# Tuning an antibody Fv against a spider MULE domain

The target is a MULE domain-containing protein from Araneoidea: MKAEDFLLVIMNASQKDMLKFYGNDTICLDFTHRMNAYGFDLATLLVLDDKREGYPAAFILSNRQDSTALKLAFAAIKDHTCIAPKALMTDDTESFF

The starting Fv: VH: EVQLEESGPELVRPGTSVKISCKASGYTFTNYFIGWVKQRPGHGFEWIGDIHPGYGVTTNNEKFRGKAILTADTSSSTAYMQLSSLTSEDSAVYFCARNLDGLLEYAYWGQGTSVTVSS VL: DIVLTQAAFSNPVTLGASASISCRSSKSLDDDFLGNEFYWYLQKPGQSPQLLIYQTSNRASGAPDRFSGSGSGTDFTLRISRVEAEDVGVYYCAQSNLEGTTFGGGTKLEIK

The predicted pose of the binder on its target:
């Protein structure tokens, strides 16, 4: 990523706990494209409860929508929470890459 | 031109450690992943892991947990891989490689470092 | 885990003929949203791997236009039109995603 690129991963304490409890099975990635004055894109990492409802366990903001940005975000989340998910799913058909 | 220059061949004893270097030039070192790949005759390629020097973040193949440690020195634009507790199964050619911009595919490869663990 | 399977040898071809090299994935790469990226290398004797095809079908810089890639799901093919002597070597398929990279076992191109 270039010097002007950025990647921000946001997790509070409750979100980290939810990742530790639910992040070792299936996690889901929800992409939201948002045009704002700064051109940021948002992705939300969800863990699933017993009712298959997503809990937003991390927010990922970047000015890039490519595989390297996503890999950096997941590597950082895994390093901080030590999760080992069995599957990663998306909930949309839109391309973010 | 993007170039990755690996350190020279290593002949080492079992039970010791070795540290292989990969000096990068021709691009901004901190902007890309450096991956490490093992090649043995009859075993093909095995991915060891990668590092992003700008963020200091690694992704490691579980098979190499405790065997390989990946680091980077941004001041010298050099990535390192340390192999520990060497056995004959660690005798191989080790490559470093850099990804394509925005993609995960490795496009630029070092020349390979031969490691021979004497019996 | 994803396993990529290749035959160890291609069908022998004469110079100037077409060759095809197949790679099969143990899991569909279309259904894995981990950002699966499929690609092909050539390793000539004594050399480092050379990227030929990335993202299934895009030729890498410096790859001759007689190389083409195709496929989806579990089945992928590298096609070489008008095989030349310099094409001798071992062809590896590879797959990368957010968790890492896997390689096929390699297919040696044979020229009769």
């Amino acid at each position: 990523m270039k010097a002007e690129d950025f990647l921000l991963v946001i997790m509070n304490a409750s979100q980290k706990d939810m990742l530790k409890f639910y992040g070792n099975d299936t996690i889901c990635l929800d992409f939201t494209h948002r045009m704002n004055a700064y051109g940021f894109d948002l992705a939300t990492l969800l863990v699933l409860d017993d009712k298959r409802e997503g809990y937003p366990a991390a927010f990922i903001l970047s000015n890039r929508q490519d595989s390297t940005a996503l890999k950096l975000a997941f590597a950082a989340i895994k390093d901080h929470t030590c999760i080992a998910p069995k599957a990663l799913m998306t909930d949309d058909t839109e391309s973010f890459f | 031109e993007v170039q990755l220059e690996e350190s020279g061949p290593e002949l080492v004893r079992p039970g010791t450690s070795v540290k292989i270097s990969c000096k990068a030039s021709g691009y901004t070192f901190t902007n890309y992943f450096i991956g490490w790949v093992k090649q043995r005759p009859g075993h093909g390629f095995e991915w060891i892991g990668d590092i992003h020097p700008g963020y200091g973040v690694t992704t490691n193949n579980e098979k190499f947990r405790g065997k390989a440690i990946l680091t980077a020195d941004t001041s010298s634009s050099t990535a390192y891989m340390q192999l520990s507790s060497l056995t004959s199964e660690d005798s191989a050619v080790y490559f470093c490689a850099r990804n394509l911009d925005g993609l995960l595919e490795y496009a630029y490869w070092g020349q390979g470092t031969s490691v021979t663990v004497s019996s | 885990d994803i396993v990529l399977t290749q035959a160890a040898f291609s069908n022998p071809v004469t110079l100037g003929a077409s060759a095809s090299i197949s790679c099969r994935s143990s899991k569909s790469l279309d259904d894995d949203f981990l950002g699966n990226e499929f690609y092909w290398y050539l390793q000539k004797p004594g050399q480092s791997p050379q990227l030929l095809i990335y993202q299934t079908s895009n030729r890498a810089s410096g790859a001759p236009d007689r190389f083409s890639g195709s496929g989806s799901g579990t089945d992928f093919t590298l096609r070489i039109s008008r095989v030349e002597a310099e094409d001798v070597g071992v062809y590896y398929c590879a797959q990368s995603n957010l968790e890492g990279t896997t390689f096929g076992g390699g297919t040696k191109l044979e020229i009769k």

At the starting site, the heavy chain lies along the target helix bearing Ser67, Thr68, Lys71, Leu72 and Ala75, and also reaches Met1 and Arg64. The light chain meets the same helix and nearby Leu88 and Thr90.

Binder residues are marked H: (heavy) or L: (light), while target residues have no prefix. Numbering is sequential along each chain. Each variant is built on and compared with the template, the best design so far. All structures and binding effects here are computed, not measured in a laboratory.

## 1. H:D50E/H:L103S

Q: H:Asp50 forms a salt bridge with Lys71, and H:Leu103 grazes Ser67 and Thr68. Would this variant bind weaker than the template, or stronger?

A: Weaker, the prediction says. H:Glu50 keeps the bridge and the H:Ser103 backbone hydrogen-bonds to Thr68, but H:Asn31 loses Met1 and H:Phe33 loses Thr68. The longer acid may displace its neighbours, though either substitution could be responsible.

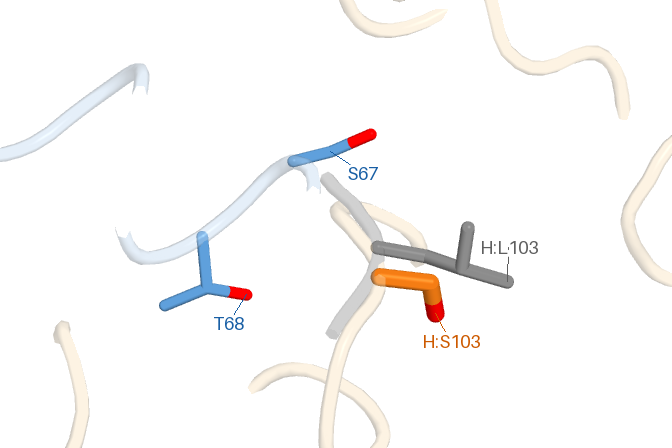
H:L103S beside Ser67 and Thr68, with the old side chain gray, the new one orange and target residues blue. In every panel, a dashed line is a polar contact in that particular model; the text follows the consensus of the predictions, so the two can differ.

## 2. L:F33N/L:L98G

Q: L:Phe33 rests on Thr90, and L:Leu98 on Leu70, Lys71, Phe74 and Leu88. Would this variant bind less well?

A: Yes, less well, as modelled. Both replacements only skim the target, probably leaving its hydrophobic patch uncovered.

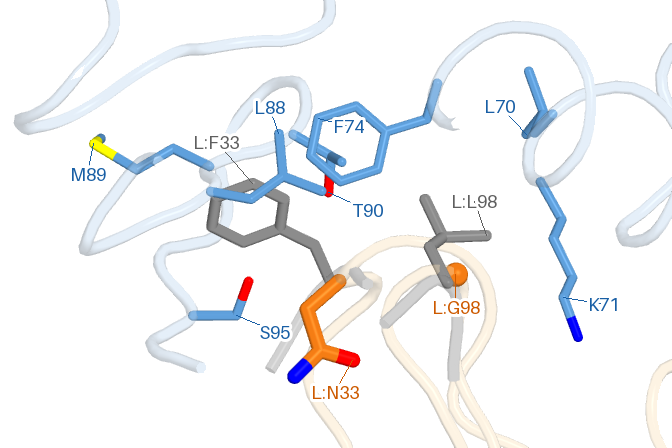
L:F33N/L:L98G near Leu70, Lys71, Phe74, Leu88 and Thr90.

## 3. H:L100F

Q: H:Leu100 just brushes Thr68. What does phenylalanine here do to target engagement?

A: Probably nothing, by the prediction. The ring also only brushes Thr68, so its extra bulk seems to go unused.

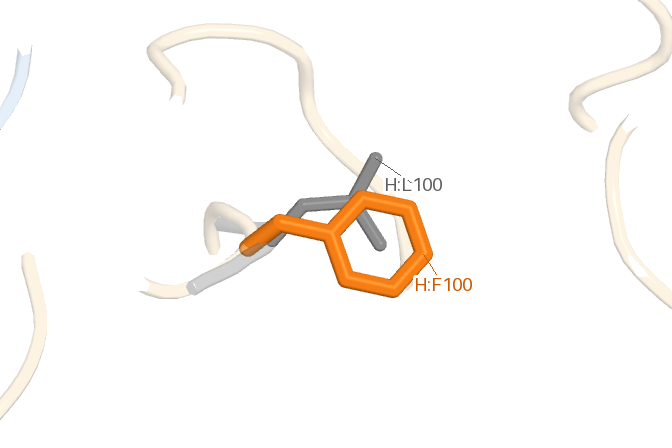
H:L100F, with no target residue close enough to draw.

## 4. H:L100E

Q: With an acid replacing that same leucine at the fringe of Thr68, would binding be weaker or stronger?

A: Weaker is the expectation, and the variant cannot be placed reliably. Since phenylalanine is tolerated, hydrophobic character here may support the CDR-H3 loop itself.

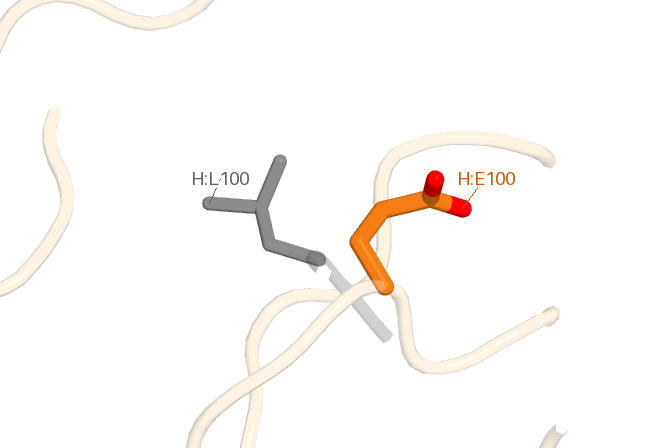
H:L100E, with no target residue within drawing range.

## 5. L:F33M

Q: Would the Fv bind less well with methionine replacing the L:Phe33 ring against Thr90?

A: No, it is predicted to bind about as well. L:Met33 grazes Leu88 while L:Leu34 takes over Thr90, which may compensate.

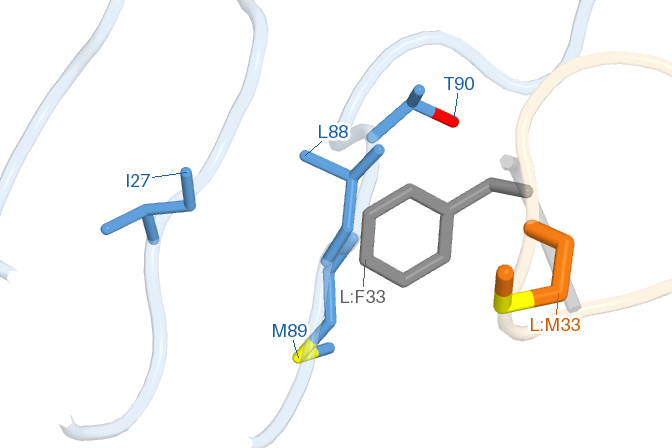
L:F33M near Ile27, Leu88, Met89 and Thr90.

## 6. H:D50I/H:Y55S

Q: H:Asp50 pairs with Lys71, and H:Tyr55 lies against Met1 and Leu72. What happens to engagement?

A: It is predicted to be far weaker, with no dependable binding pose. Removing both a salt bridge and an aromatic contact is plausibly too much, but their shares cannot be separated.

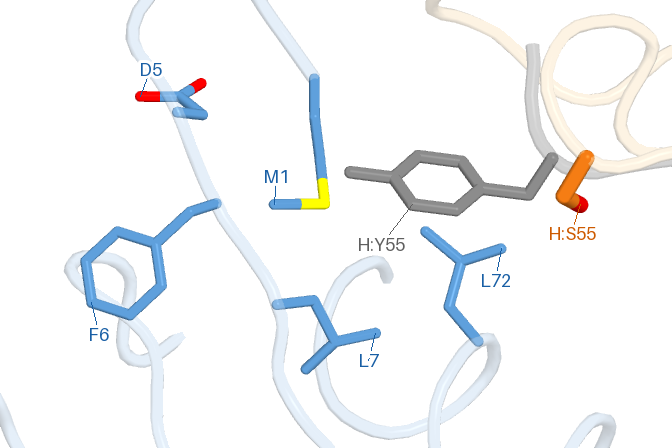
H:Y55S overlaid on the template's pose, near Met1, Leu7 and Leu72.

## 7. L:L34M

Q: L:Leu34 has no consistent target contact. Would methionine make binding weaker or stronger?

A: Probably neither; the predictions are roughly equal. L:Met34 reaches Leu88, but this peripheral contact seems to add little.

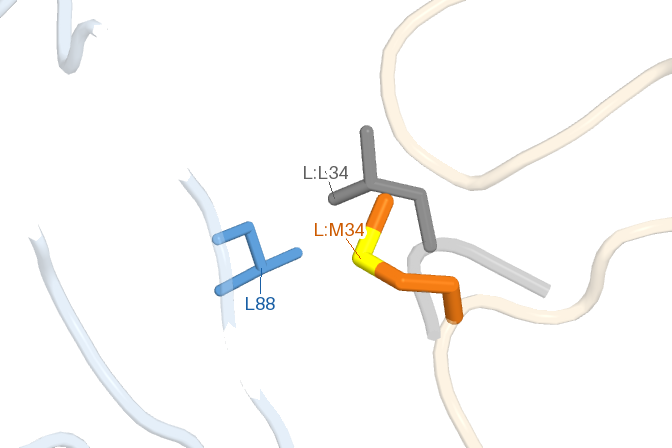
L:L34M beside Leu88.

## 8. H:H52L/L:F33V

Q: H:His52 contacts Leu72, and L:Phe33 contacts Thr90. Would this variant bind less well?

A: No, about as well, by computation. H:Leu52 keeps Leu72, and L:Val33 nestles among Leu29, Phe31, Leu88 and Thr90. Broader contact does not guarantee a gain, and the template stands.

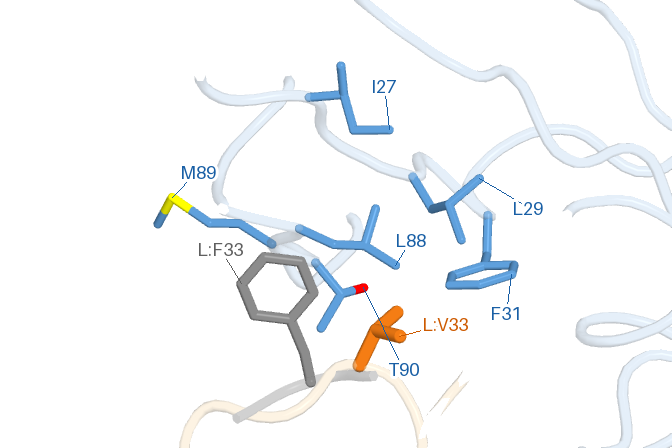
L:F33V among Leu29, Phe31, Leu88 and Thr90.

## 9. H:Y32R

Q: H:Tyr32 makes no lasting target contact. How does arginine affect engagement?

A: The prediction is weaker engagement. H:Arg32 sits near Arg64, and both H:Asn31 and H:Tyr55 lose Met1. Repulsion between the positive charges is the likely cause.

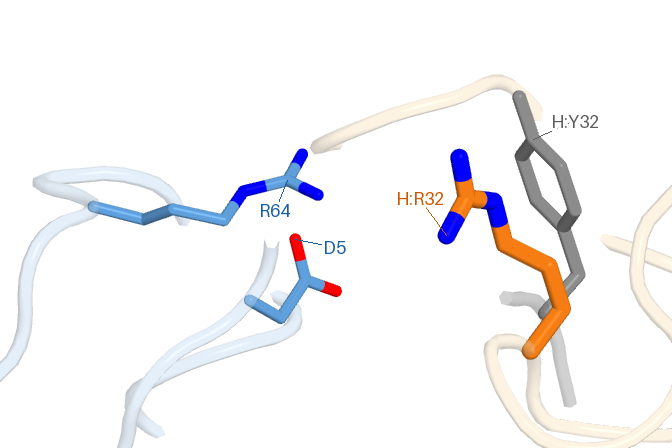
H:Y32R near Asp5 and Arg64.

## 10. H:H52F/H:L103G

Q: H:His52 touches Leu72, while H:Leu103 skims Ser67 and Thr68. Would this variant bind weaker or stronger?

A: Stronger, as predicted, and it becomes the template. H:Phe52 spans Met1 and Leu72, the H:Gly103 backbone hydrogen-bonds to Thr68, and H:Tyr55 shifts from Met1 to Leu7. A nonpolar ring and a trimmer loop may seat the heavy chain more snugly, though neither substitution is tested alone.

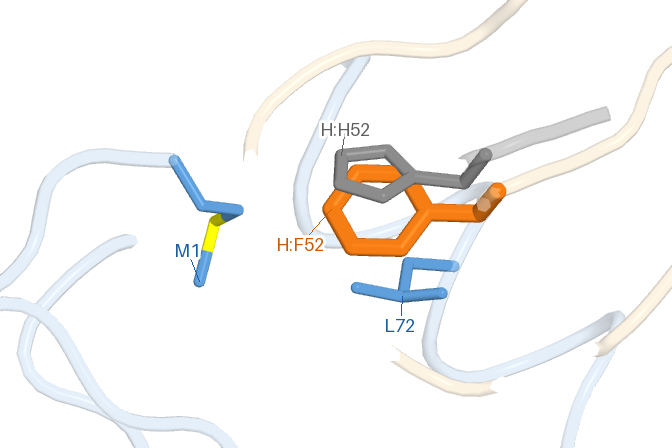
H:H52F beside Met1 and Leu72.

## 11. H:Y55W/L:E99L

Q: H:Tyr55 now touches Leu7 and Leu72 and hydrogen-bonds to the Leu7 backbone, while L:Glu99 leans on Phe97. Would this variant bind less well?

A: No, it is expected to bind better, and both substitutions carry forward. H:Trp55 gives up the hydrogen bond but covers Leu7, Leu72 and Ala76. L:Leu99 meets Phe74, Pro85, Ala87 and Leu88. Both surfaces are nonpolar, so either change may bury them more effectively.

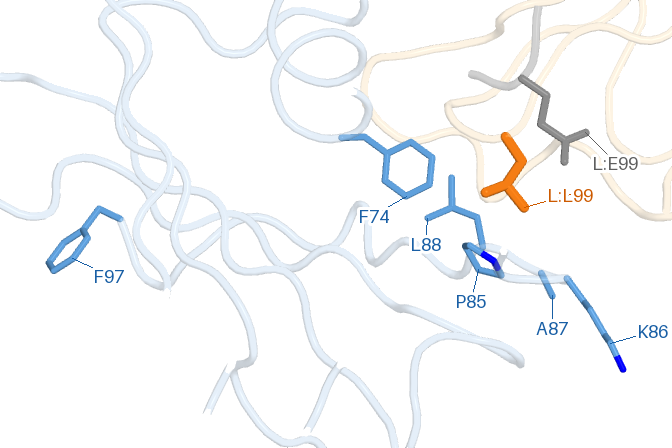
L:E99L near Phe74, Pro85, Ala87, Leu88 and Phe97.

## 12. H:G103S/L:L98Y

Q: H:Gly103 bonds to Thr68 through its backbone, and L:Leu98 sits among Leu29, Leu70, Lys71, Phe74 and Leu88. What follows for engagement?

A: A large predicted loss, with no trustworthy pose. Tyrosine may be too bulky and polar for this pocket, and serine could also constrain the heavy-chain loop.

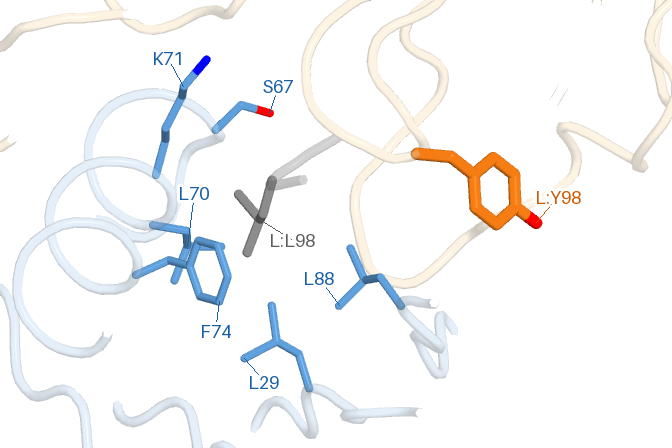
L:L98Y overlaid on the template's pose, near Leu29, Leu70, Lys71, Phe74 and Leu88.

## 13. H:D101S/L:L99I

Q: H:Asp101 bridges to Arg64 and hydrogen-bonds to the Met1 backbone; L:Leu99 contacts Phe74, Pro85, Ala87 and Leu88. Would binding be weaker or stronger?

A: Weaker, according to the model. H:Ser101 merely grazes Thr68, and L:Ile99 touches only Phe74 and Phe97. The lost charge pair and isoleucine's earlier branch point could each contribute.

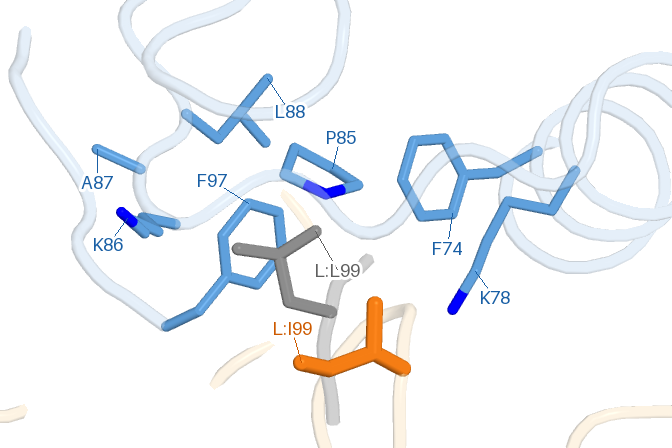
L:L99I near Phe74, Pro85, Ala87, Leu88 and Phe97.

## 14. H:W55I/H:T59P

Q: H:Trp55 covers Leu7, Leu72 and Ala76, and H:Thr59 touches Lys71 and Ala75. Would this variant bind less well?

A: Yes, that is the prediction. H:Ile55 retains only Leu72, and H:Pro59 makes no stable contact. Isoleucine probably lacks the ring's reach, and proline may distort the backbone.

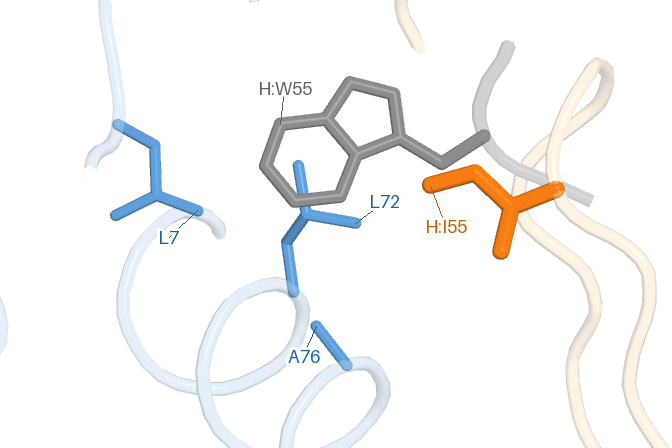
H:W55I near Leu7, Leu72 and Ala76.

## 15. H:F33T/L:L98Y

Q: H:Phe33 lies across Thr68, Lys71 and Leu72, and L:Leu98 fills the pocket by Leu70 and Phe74. How does engagement respond?

A: It falls sharply in the prediction, and no pose is convincing. L:Tyr98 is shared with variant 12, which makes it suspect, but losing the central heavy-chain ring may matter too.

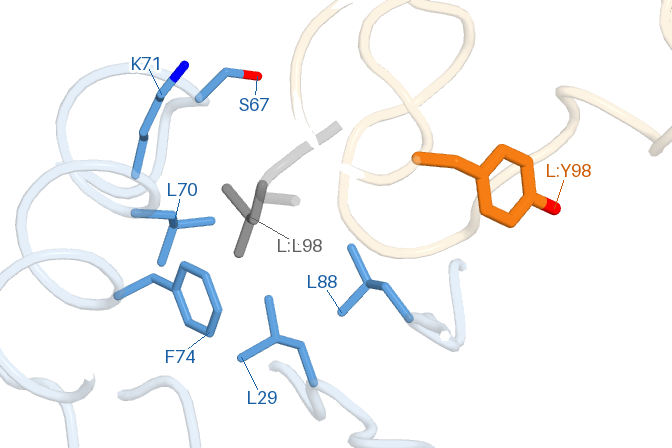
L:L98Y superposed on the template's pose, by Leu70, Lys71, Phe74 and Leu88.

## 16. L:L98F/L:L99I

Q: These neighbouring leucines share Phe74 and Leu88, with L:Leu98 also reaching Leu29, Leu70 and Lys71. Would this variant bind weaker or stronger?

A: Weaker, as computed. L:Phe98 keeps most of the pocket, trading Leu29 for Ser67, but L:Ile99 loses steady contact. Side-chain shape seems to matter here beyond hydrophobicity.

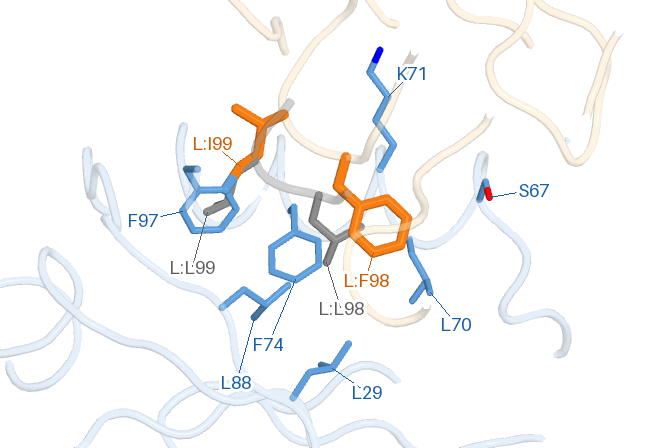
L:L98F/L:L99I near Leu29, Ser67, Leu70, Phe74, Leu88 and Phe97.

## 17. L:D32I

Q: L:Asp32 makes slight contact with Thr90. Would isoleucine make the Fv bind less well?

A: No, predicted binding improves, and the substitution is kept. L:Ile32 only brushes Phe96, while L:Phe33 gains Leu29 and some contacts elsewhere disappear. Removing a charge beside a hydrophobic surface may help, but the contacts do not clearly explain the gain.

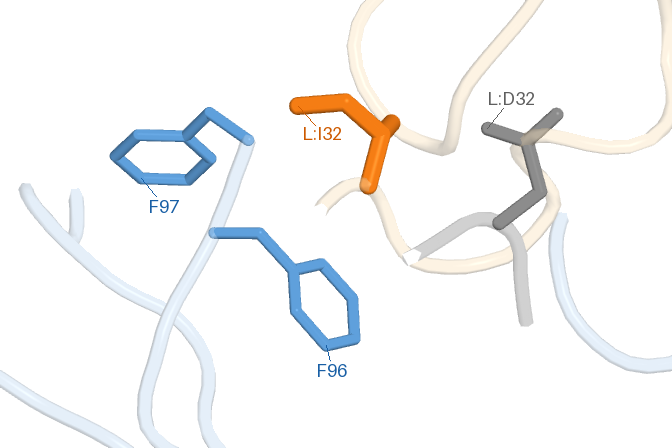
L:D32I near Phe96 and Phe97, with the previous binder overlaid on the new pose.

## The resulting design

Variant 17 is the best overall, carrying H:H52F/H:Y55W/H:L103G/L:D32I/L:E99L. It is predicted to bind far better than the starting Fv, with a confidently modelled interface.

Its sequence: VH: EVQLEESGPELVRPGTSVKISCKASGYTFTNYFIGWVKQRPGHGFEWIGDIFPGWGVTTNNEKFRGKAILTADTSSSTAYMQLSSLTSEDSAVYFCARNLDGGLEYAYWGQGTSVTVSS VL: DIVLTQAAFSNPVTLGASASISCRSSKSLDDIFLGNEFYWYLQKPGQSPQLLIYQTSNRASGAPDRFSGSGSGTDFTLRISRVEAEDVGVYYCAQSNLLGTTFGGGTKLEIK

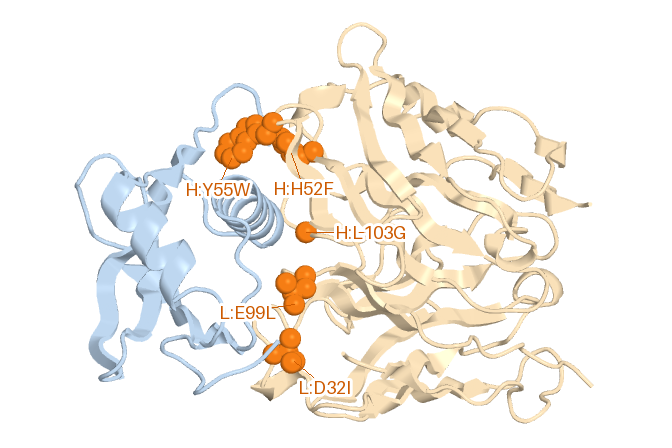
The final complex, with the target pale blue, the binder pale orange and side chains changed from the start as orange spheres.

## What this target wants

The predictions favor aromatic cover around Leu72: H:Phe33 over the helix, H:Phe52 toward Met1, and H:Trp55 toward Leu7, Val9 and Ala76. They favor keeping H:Asp50 opposite Lys71 and H:Asp101 opposite Arg64, with H:Gly102 and H:Gly103 offering backbone hydrogen bonds to Ser67 and Thr68.

On the light chain they favor leucine at L:98, against Leu70, Lys71 and Phe74, and at L:99, which ends up against Phe97. Isoleucine is preferred to aspartate at L:32. Several nonpolar side chains are tolerated at L:33, L:34 and H:100.

The predictions disfavor arginine at H:32, near Arg64, and glutamate at H:100. Variants that shrink H:33 or H:55, replace either salt-bridging aspartate, or alter the paired CDR-L3 leucines also fare worse, especially those with tyrosine at L:98. Those substitutions are only tested in pairs, so their individual effects remain inferences.